The target was alpha-ribazole phosphatase from Bacteroidota.

Target sequence: MEVYIIRHTRVATPKGICYGQTNVDLADTFEEEYFALKDQLPNHFDAVFSSPLKRCKQLAEKFSSDMILDDRLKEMHFGDWELKAWDEIPLDEIQPWYDDFASVSTPNGENFEQLFARCAAFINYLRSQPFEKVLLVTHSGFIRSIWAFLLDIPLQNTFKIPIGFGEVLQIYLGEKEDYIIQTK

Starting minibinder sequence: DDEDKLFRMLFLFFALDNDGDPDYDVEETLKRFRDFMVKNNFSPEMIALFDAFVEAYERGGGVDLVDFLLRR

This is the structural model for those sequences.
């Protein structure tokens, strides 16, 4: 199964704001970024899956009117930190998470082990489907979890993987082995 | 080691603050990290270490910050 995975386009939210699962608007560059994405992707998909968050849903609507929303594709839930600047979060709150964001959850949020678990569950669900070519529209945290799932990367190392706005990841889900095919 | 912890924290701060934007302002991000250090009462020694890093980075003529961090 060929899977094309895209991160949503640039957001209108000011730089350095944690937004997680809070709905935020796309930047006014959206149509230009969509056009660039369209040129990198196949003309046809057997299925299009999207995070239900507005920034992903708006992009996914450009590729299919019959997209499948799946809550497992959402960004990490940052809980009480959402809509705060990262530099406004007190050191005594953020330091334990900096040291171990795999196991330490944010206040009223999730940890990266929980995000990874729902990523693994979605990929295993996807393998059972009769699709040959699939598009996923999702977020940077989920894409980092894809890398960790396929390559056995320790979750504490996943921020070492840069994920750009509108970036395309192509993978292959095989019967015996999975592959990263390319990034754009 | 306290130095290694500082620069791992700086890396995560950049990764979160820039959020994959290729047009991010490195100087503004370094300034915000310093303000974060002061606000959270980091020792004068740690602030001096960061300031020495920034001075060395600026002498590098605007090289990529991630590349400079990896080479320090």
């Amino acid at each position: 199964m060929e899977v094309y995975i895209i991160r949503h386009t640039r957001v209108a939210t000011p730089k350095g704001i944690c937004y997680g699962q809070t709905n935020v608007d796309l930047a006014d560059t959206f149509e230009e970024e969509y056009f660039a994405l369209k040129d990198q992707l196949p003309n046809h998909f057997d299925a299009v899956f999207s995070s239900p968050l507005k920034r992903c849903k708006q992009l996914a609507e450009k590729f299919s009117s019959d997209m499948i929303l799946d809550d497992r594709l959402k960004e990490m839930h940052f809980g009480d930190w959402e809509l705060k600047a990262w530099d406004e979060i007190p050191l005594d709150e953020i330091q334990p998470w900096y040291d171990d964001f795999a196991s330490v959850s944010t206040p009223n949020g999730e940890n990266f082990e929980q995000l990874f678990a729902r990523c693994a569950a979605f990929i295993n669900y996807l393998r059972s489907q009769p699709f040959e070519k699939v598009l996923l529209v999702t977020h940077s945290g989920f894409i980092r979890s894809i890398w960790a799932f396929l390559l056995d990367i320790p979750l504490q190392n996943t921020f070492k993987i840069p994920i750009g706005f509108g970036e395309v990841l192509q993978i292959y889900l095989g019967e015996k082995e999975d592959y990263i095919i390319q990034t754009k | 080691d306290d130095e290694d912890k500082l620069f791992r924290m700086l890396f995560l701060f950049f990764a979160l603050d820039n959020d994959g934007d290729p047009d991010y302002d490195v100087e503004e991000t370094l300034k915000r990290f310093r303000d974060f250090m002061v606000k959270n009462n980091f020792s004068p020694e740690m602030i001096a270490l960061f300031d020495a890093f920034v001075e060395a980075y600026e002498r590098g003529g605007g090289v990529d910050l991630v590349d400079f961090l990896l080479r320090r």

Every structure described here was predicted, and every statement about binding was inferred from those models rather than measured.

The first round made the swap N40F in helix 2 of the binder, and the variant underperformed the starting design in silico. N40 had rested against target L91 and hydrogen-bonded to its backbone. Phenylalanine touched both P90 and L91 of the target, but its ring could not form that bond. The added nonpolar contact apparently did not repay the loss, and N40 stayed.

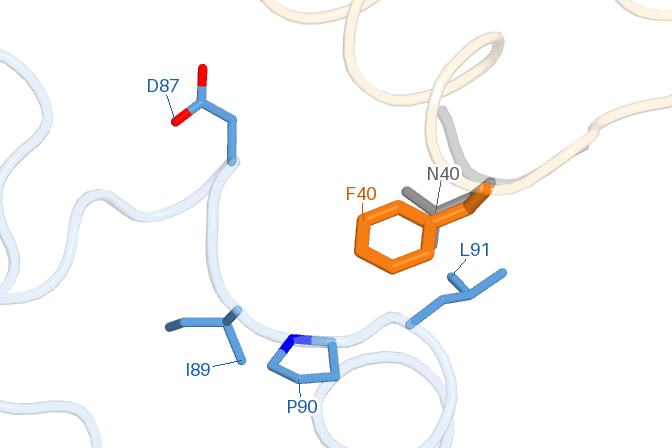
Binder swap N40F beside target D87, I89, P90 and L91, with the old side chain in gray, the new one in orange and target residues in blue. Only one of the repeated predictions is pictured each time, with dashes for its possible hydrogen bonds; the text follows the consensus of the predictions, so the two can differ.

Round two combined L12R in helix 1 with F36D in helix 2, and predicted affinity was far lower. L12 had lain against target Y98 and F159, and F36 against target D87 and L91. The variant could not be placed reliably on the target. Burying charges where hydrophobic side chains had been was a likely cause, though the blame could not be divided between the swaps. Both were discarded.

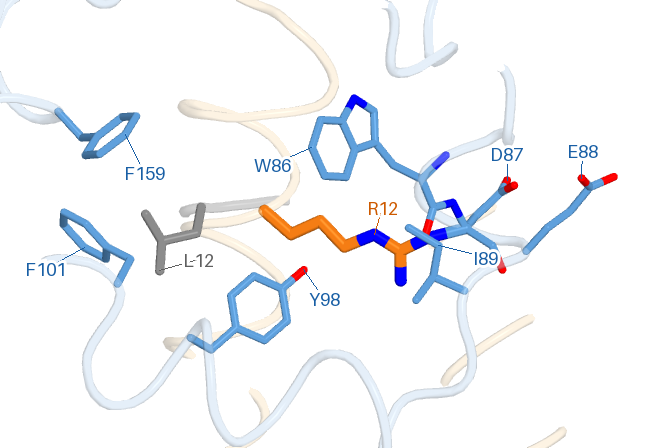
Binder swap L12R, with target residues including W86, Y98, F101 and F159.

In round three, the helix 1 swap A15V was predicted to stabilize the complex. Alanine had only grazed target F159, whereas valine, with two more methyl groups, packed against it. Elsewhere, binder F13 gained contact with target W86, binder L16 made a backbone hydrogen bond to the same residue, and binder D23 formed a salt bridge with target R10. Filling a small gap beside an aromatic ring plausibly seated the helix better. This variant became the best design so far.

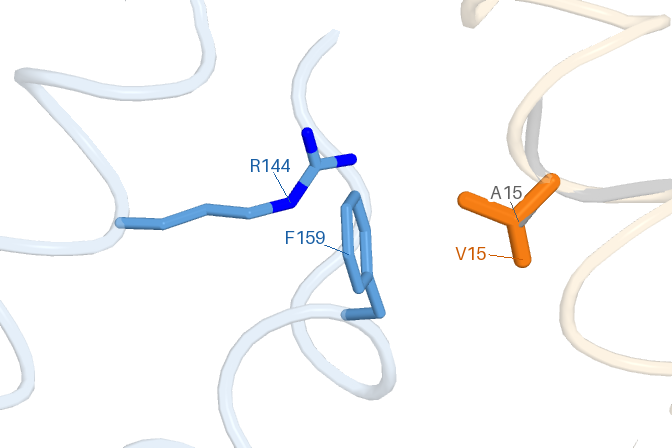
Binder swap A15V near target R144 and F159.

Round four paired F13M in helix 1 with R32H in helix 2, and the result was predicted to bind worse. F13 had touched target W86 and D87, but methionine reached only D87. The salt bridge from R32 to target D87 gave way to a glancing contact from histidine, which is shorter and usually neutral. The recently gained bonds from binder L16 and D23 also disappeared. Either swap could have been responsible, and neither was kept.

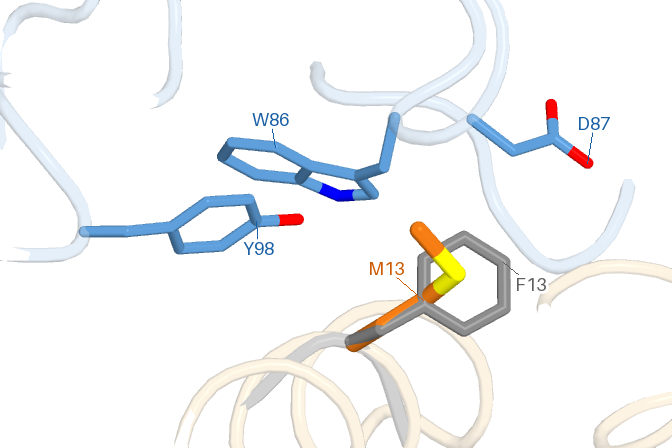
Binder swap F13M with target W86, D87 and Y98.

D19Y, in the loop after helix 1, came with R32E in round five, and the pair underperformed by a wide margin in silico. Binder D19 had held target R7 through a salt bridge and a backbone hydrogen bond, while also hydrogen-bonding to target Y19. No dependable binding arrangement emerged for the variant. Tyrosine removed the charge facing R7, and glutamate turned an attraction to target D87 into a probable repulsion, so both may have contributed. The A15V design remained in place.

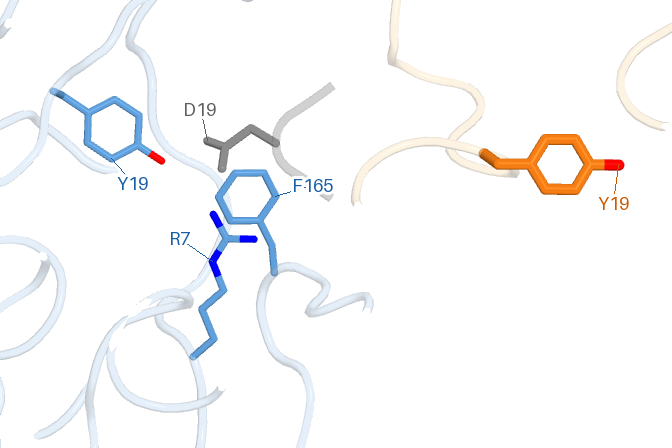
Binder swap D19Y, with the variant laid onto the earlier design's pose, beside target R7, Y19 and F165.

Round six tried K39R in helix 2, and predicted affinity was essentially unchanged. Lysine had brushed target D87 and E88, while arginine donated a hydrogen bond to the D87 backbone. A new polar contact must compete with water, which may explain why this one brought no clear benefit. K39 was retained.

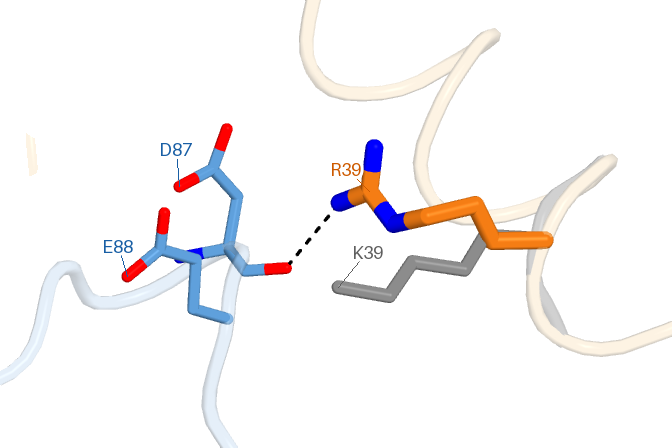
Binder swap K39R next to target D87 and E88.

With D17M, at the end of helix 1, round seven produced a variant that outperformed the best design so far in silico. Aspartate had made only marginal contact with target G16 and W86. Methionine settled against both, and its backbone hydrogen-bonded to that of G16. Binder L16 also reached target Y98, although the contacts that binder F13, L16 and D23 had gained in round three were lost. A flexible nonpolar chain probably suited the tryptophan surface better than a carboxylate did. D17M was carried forward with A15V.

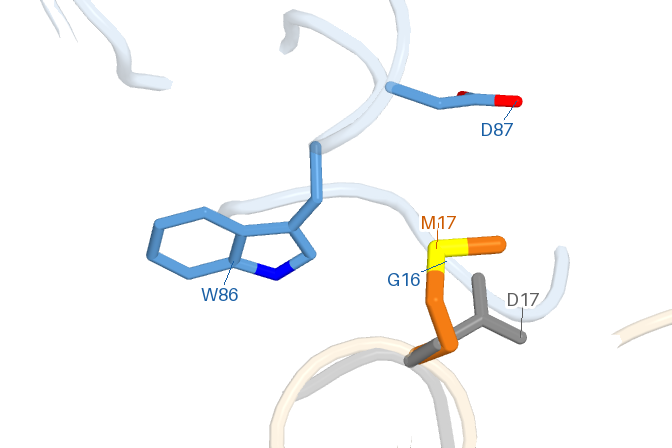
Binder swap D17M among target G16, W86 and D87.

Round eight changed two loop residues through D19T and F42L, which together were predicted to destabilize the complex severely. Besides its polar bonds to target R7 and Y19, binder D19 had been touching target F165, while binder F42 leaned on target L91. The variant's position was too uncertain for new contacts to be read. Threonine can form hydrogen bonds but no salt bridge, a plausible source of the decline, although a cost from F42L could not be excluded. Both swaps were dropped.

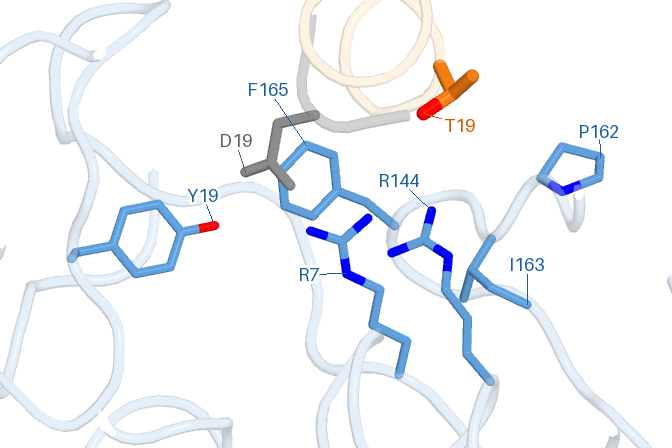
Binder swap D19T, with the variant laid onto the earlier design's pose, near target residues including R7, Y19, R144 and F165.

The helix 1 swap K5R, in round nine, was neither superior nor inferior by the score. Lysine had lacked a lasting partner on the target. Arginine lay against target Q95 and formed a salt bridge with target D99, and binder M9 also reached Q95. These additions suggested a gain, so the contacts did not explain the flat result. The swap was not adopted in this round.

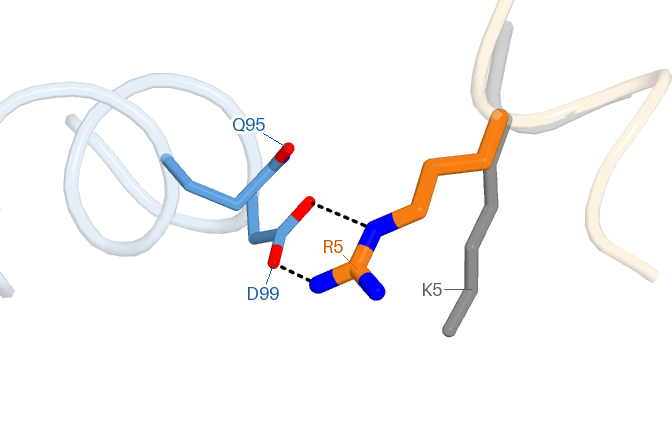
Binder swap K5R with target Q95 and D99.

Round ten introduced M17Q, and predicted affinity fell. Glutamine preserved the backbone hydrogen bond to target G16 but lost methionine's packing against target G16 and W86, while binder D21 picked up a contact with target K15. Because glutamine and methionine are similar in length, the comparison suggested that nonpolar character mattered more than reach at this end of helix 1. M17 stayed.

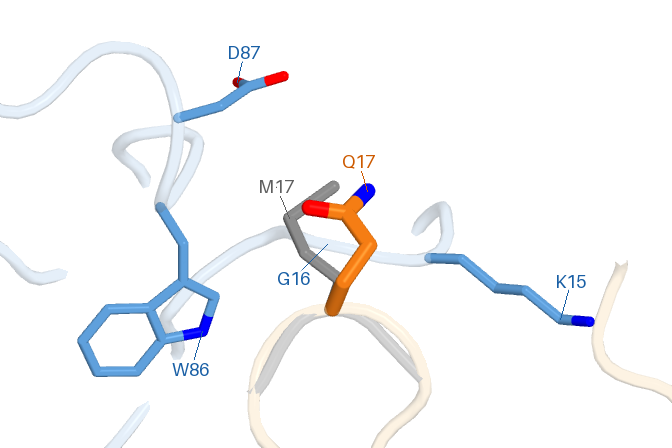
Binder swap M17Q beside target K15, G16, W86 and D87.

Two loop aspartates were replaced in round eleven, by D19Y and D23Y, and the variant was predicted to bind much worse. The tyrosine at binder position 19 touched target P162, giving up all of the aspartate's contacts with target R7, Y19 and F165. At position 23, where aspartate had scarcely reached target R10 and K15, tyrosine lay against R10 and made a backbone hydrogen bond to K15. The losses around R7 seemed the likelier cause, though the swaps were not separated. Neither was carried forward.

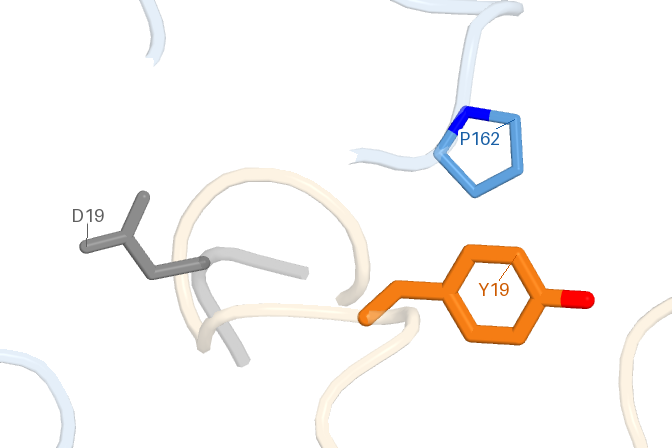
Binder swap D19Y near target P162, with the old binder laid onto the new pose.

Round twelve tested D19M alone, and it was far inferior by the score. Where aspartate had engaged target R7, Y19 and F165, the methionine variant yielded no trustworthy placement. With no second swap involved, this result showed that replacing D19 could by itself account for a large decline. The side chain favored at position 17 presumably could not stand in for a carboxylate facing an arginine and a tyrosine hydroxyl. D19 was kept.

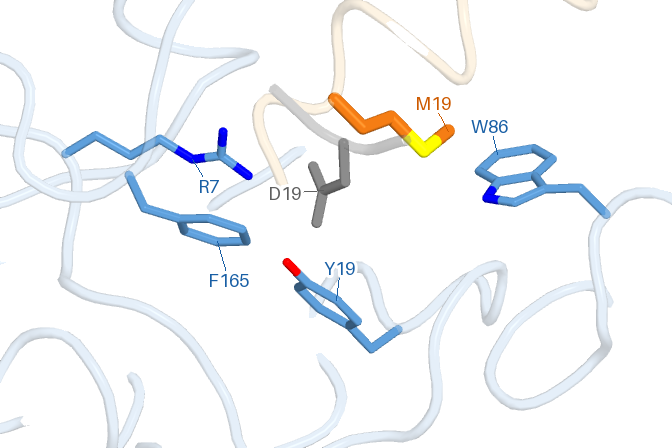
Binder swap D19M with target R7, Y19, W86 and F165.

In round thirteen, A48E and E58R in helix 3 left predicted affinity about where it had been. Neither position made sustained contact with the target before or after. Binder F11 gained contact with target F159, and binder N40 lost its hydrogen bond to the target L91 backbone. Charge changes away from the interface appeared to be tolerated, but these were not retained.

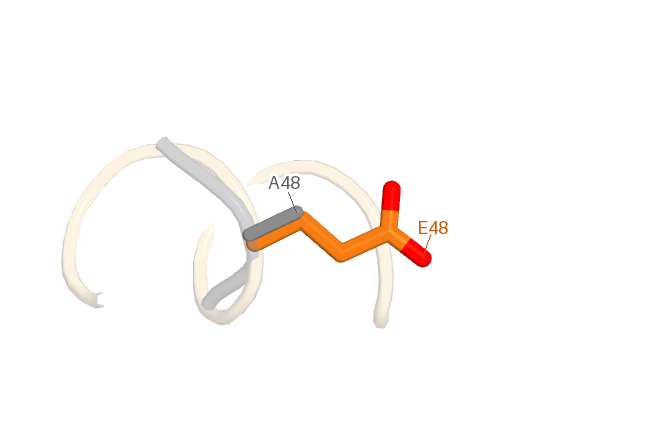
Binder swap A48E, with no target residue close enough to be drawn.

The loop swap Y24E, in round fourteen, performed on a par with the best design so far in silico. Tyrosine and glutamate alike only skimmed target K15, so the new negative charge found no salt bridge. Binder D21 and R32 gained packing against target K15 and D87, respectively, without evident benefit. Merely placing opposite charges near each other seemed insufficient, and Y24 remained.

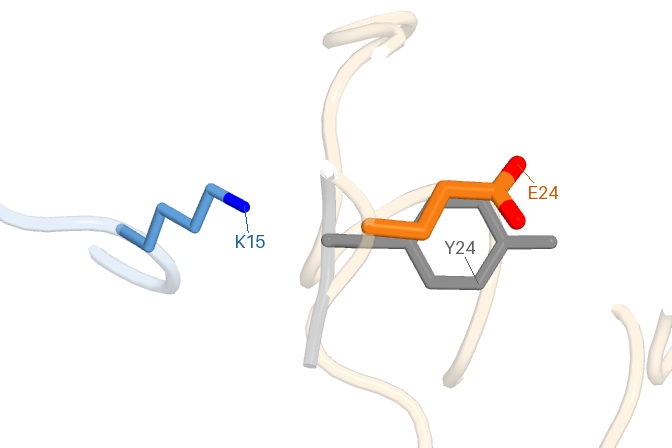
Binder swap Y24E near target K15.

Round fifteen combined K5R with F36W, and predicted affinity was higher. Unlike lysine, R5 touched target Q95, though this time without the salt bridge to D99. W36 kept phenylalanine's contacts with target D87 and L91, extended to I94 and hydrogen-bonded to the I89 backbone. Binder F11, F13 and R32 gained packing against target F159, W86 and D87, respectively, while binder L16 lost touch with target Y98.

Since K5R alone had made no clear difference to the same parent design, F36W was the probable source of the gain, although the two might have cooperated. Tryptophan offers a broader ring system and an NH donor, a good match for hydrophobic side chains beside an accessible backbone carbonyl. Both swaps entered the best design so far.

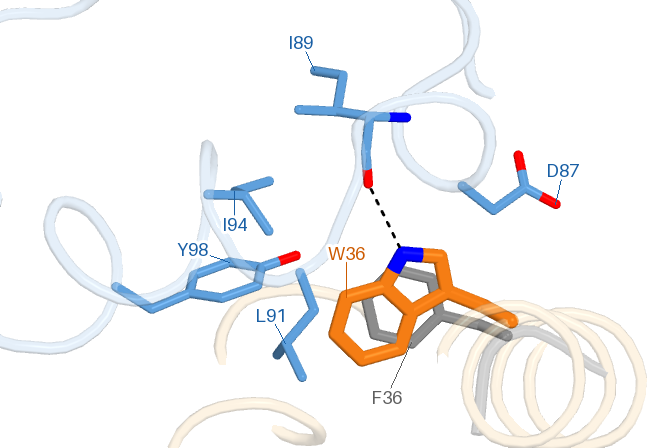
Binder swap F36W among target D87, I89, L91, I94 and Y98.

Round sixteen made the swap L6F in helix 1, and the variant was predicted to bind about equally well. Neither side chain held a steady contact with the target, and binder F13 lost its contact with target W86. The larger hydrophobic group apparently had no target surface to cover, and L6 stayed.

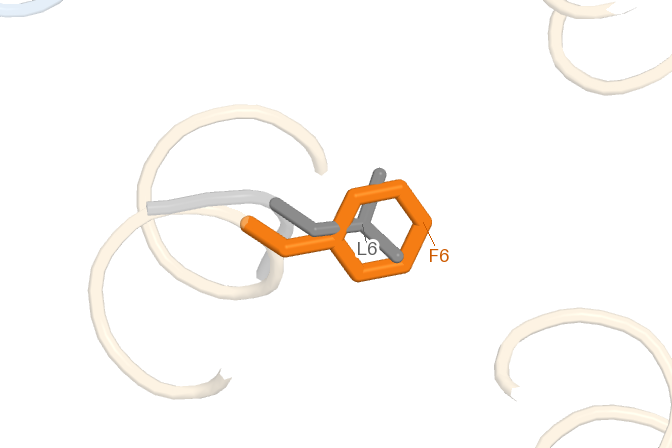
Binder swap L6F, with no target residue near enough to be shown.

The loop swaps D19W and F42S, in round seventeen, underperformed heavily in silico. Tryptophan kept the backbone hydrogen bond to target R7 and the contact with target F165, but lost the R7 salt bridge and the hydrogen bond to target Y19. Serine gave up phenylalanine's contact with target L91. Binder M17 regained a backbone bond to target G16 but slipped off target W86. The result again fitted a need for the carboxylate at position 19, although F42S may have shared the blame. Both were rejected.

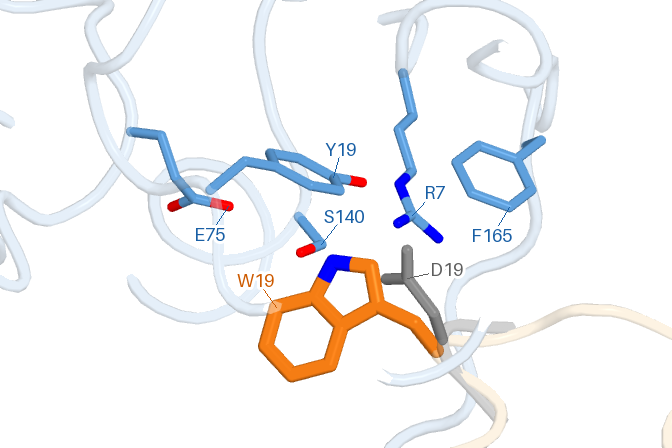
Binder swap D19W with target R7, Y19, E75, S140 and F165.

The best design overall came from round fifteen and carried K5R, A15V, D17M and F36W. It was predicted to bind far better than the starting design, and its interface was modelled with confidence.

Final minibinder sequence: DDEDRLFRMLFLFFVLMNDGDPDYDVEETLKRFRDWMVKNNFSPEMIALFDAFVEAYERGGGVDLVDFLLRR

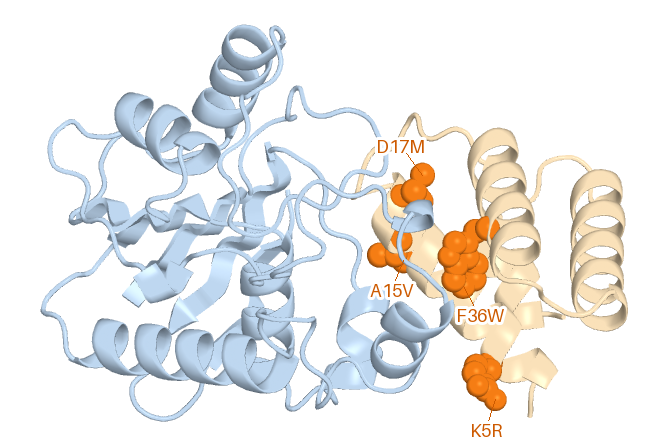
The whole final complex, with the target in pale blue, the binder in pale orange and the side chains that differ from the start as orange spheres.

Taken together, the predictions favored a binder with a charged loop anchor and two largely hydrophobic helical surfaces. The anchor was binder D19, paired with target R7 and Y19, with binder D21 bridging to target R10 nearby. Along helix 1, binder M9, F11, L12, F13 and L16 covered an aromatic target surface formed by W86, W97, Y98, F101 and F159. Predicted binding improved with valine at position 15, against target F159, and with methionine at position 17, against target G16 and W86. On helix 2, the favored arrangement had arginine at 32 opposite target D87, tryptophan at 36 and asparagine at 40, the latter two combining packing around target L91 with hydrogen bonds to the target backbone.

The predictions argued most strongly against replacing binder D19, since every variant lacking it fared far worse. They also disfavored aspartate or glutamine at 17, phenylalanine at 40, charges introduced together at 12 and 36, and the joint loss of F13 and R32. Swaps at binder positions 5, 6, 24, 39, 48 and 58 made little difference when the main contacts were left unedited, even where they added a polar bond. The predicted gains came with better-fitting hydrophobic side chains at positions already touching the target, while the charged anchor stayed intact.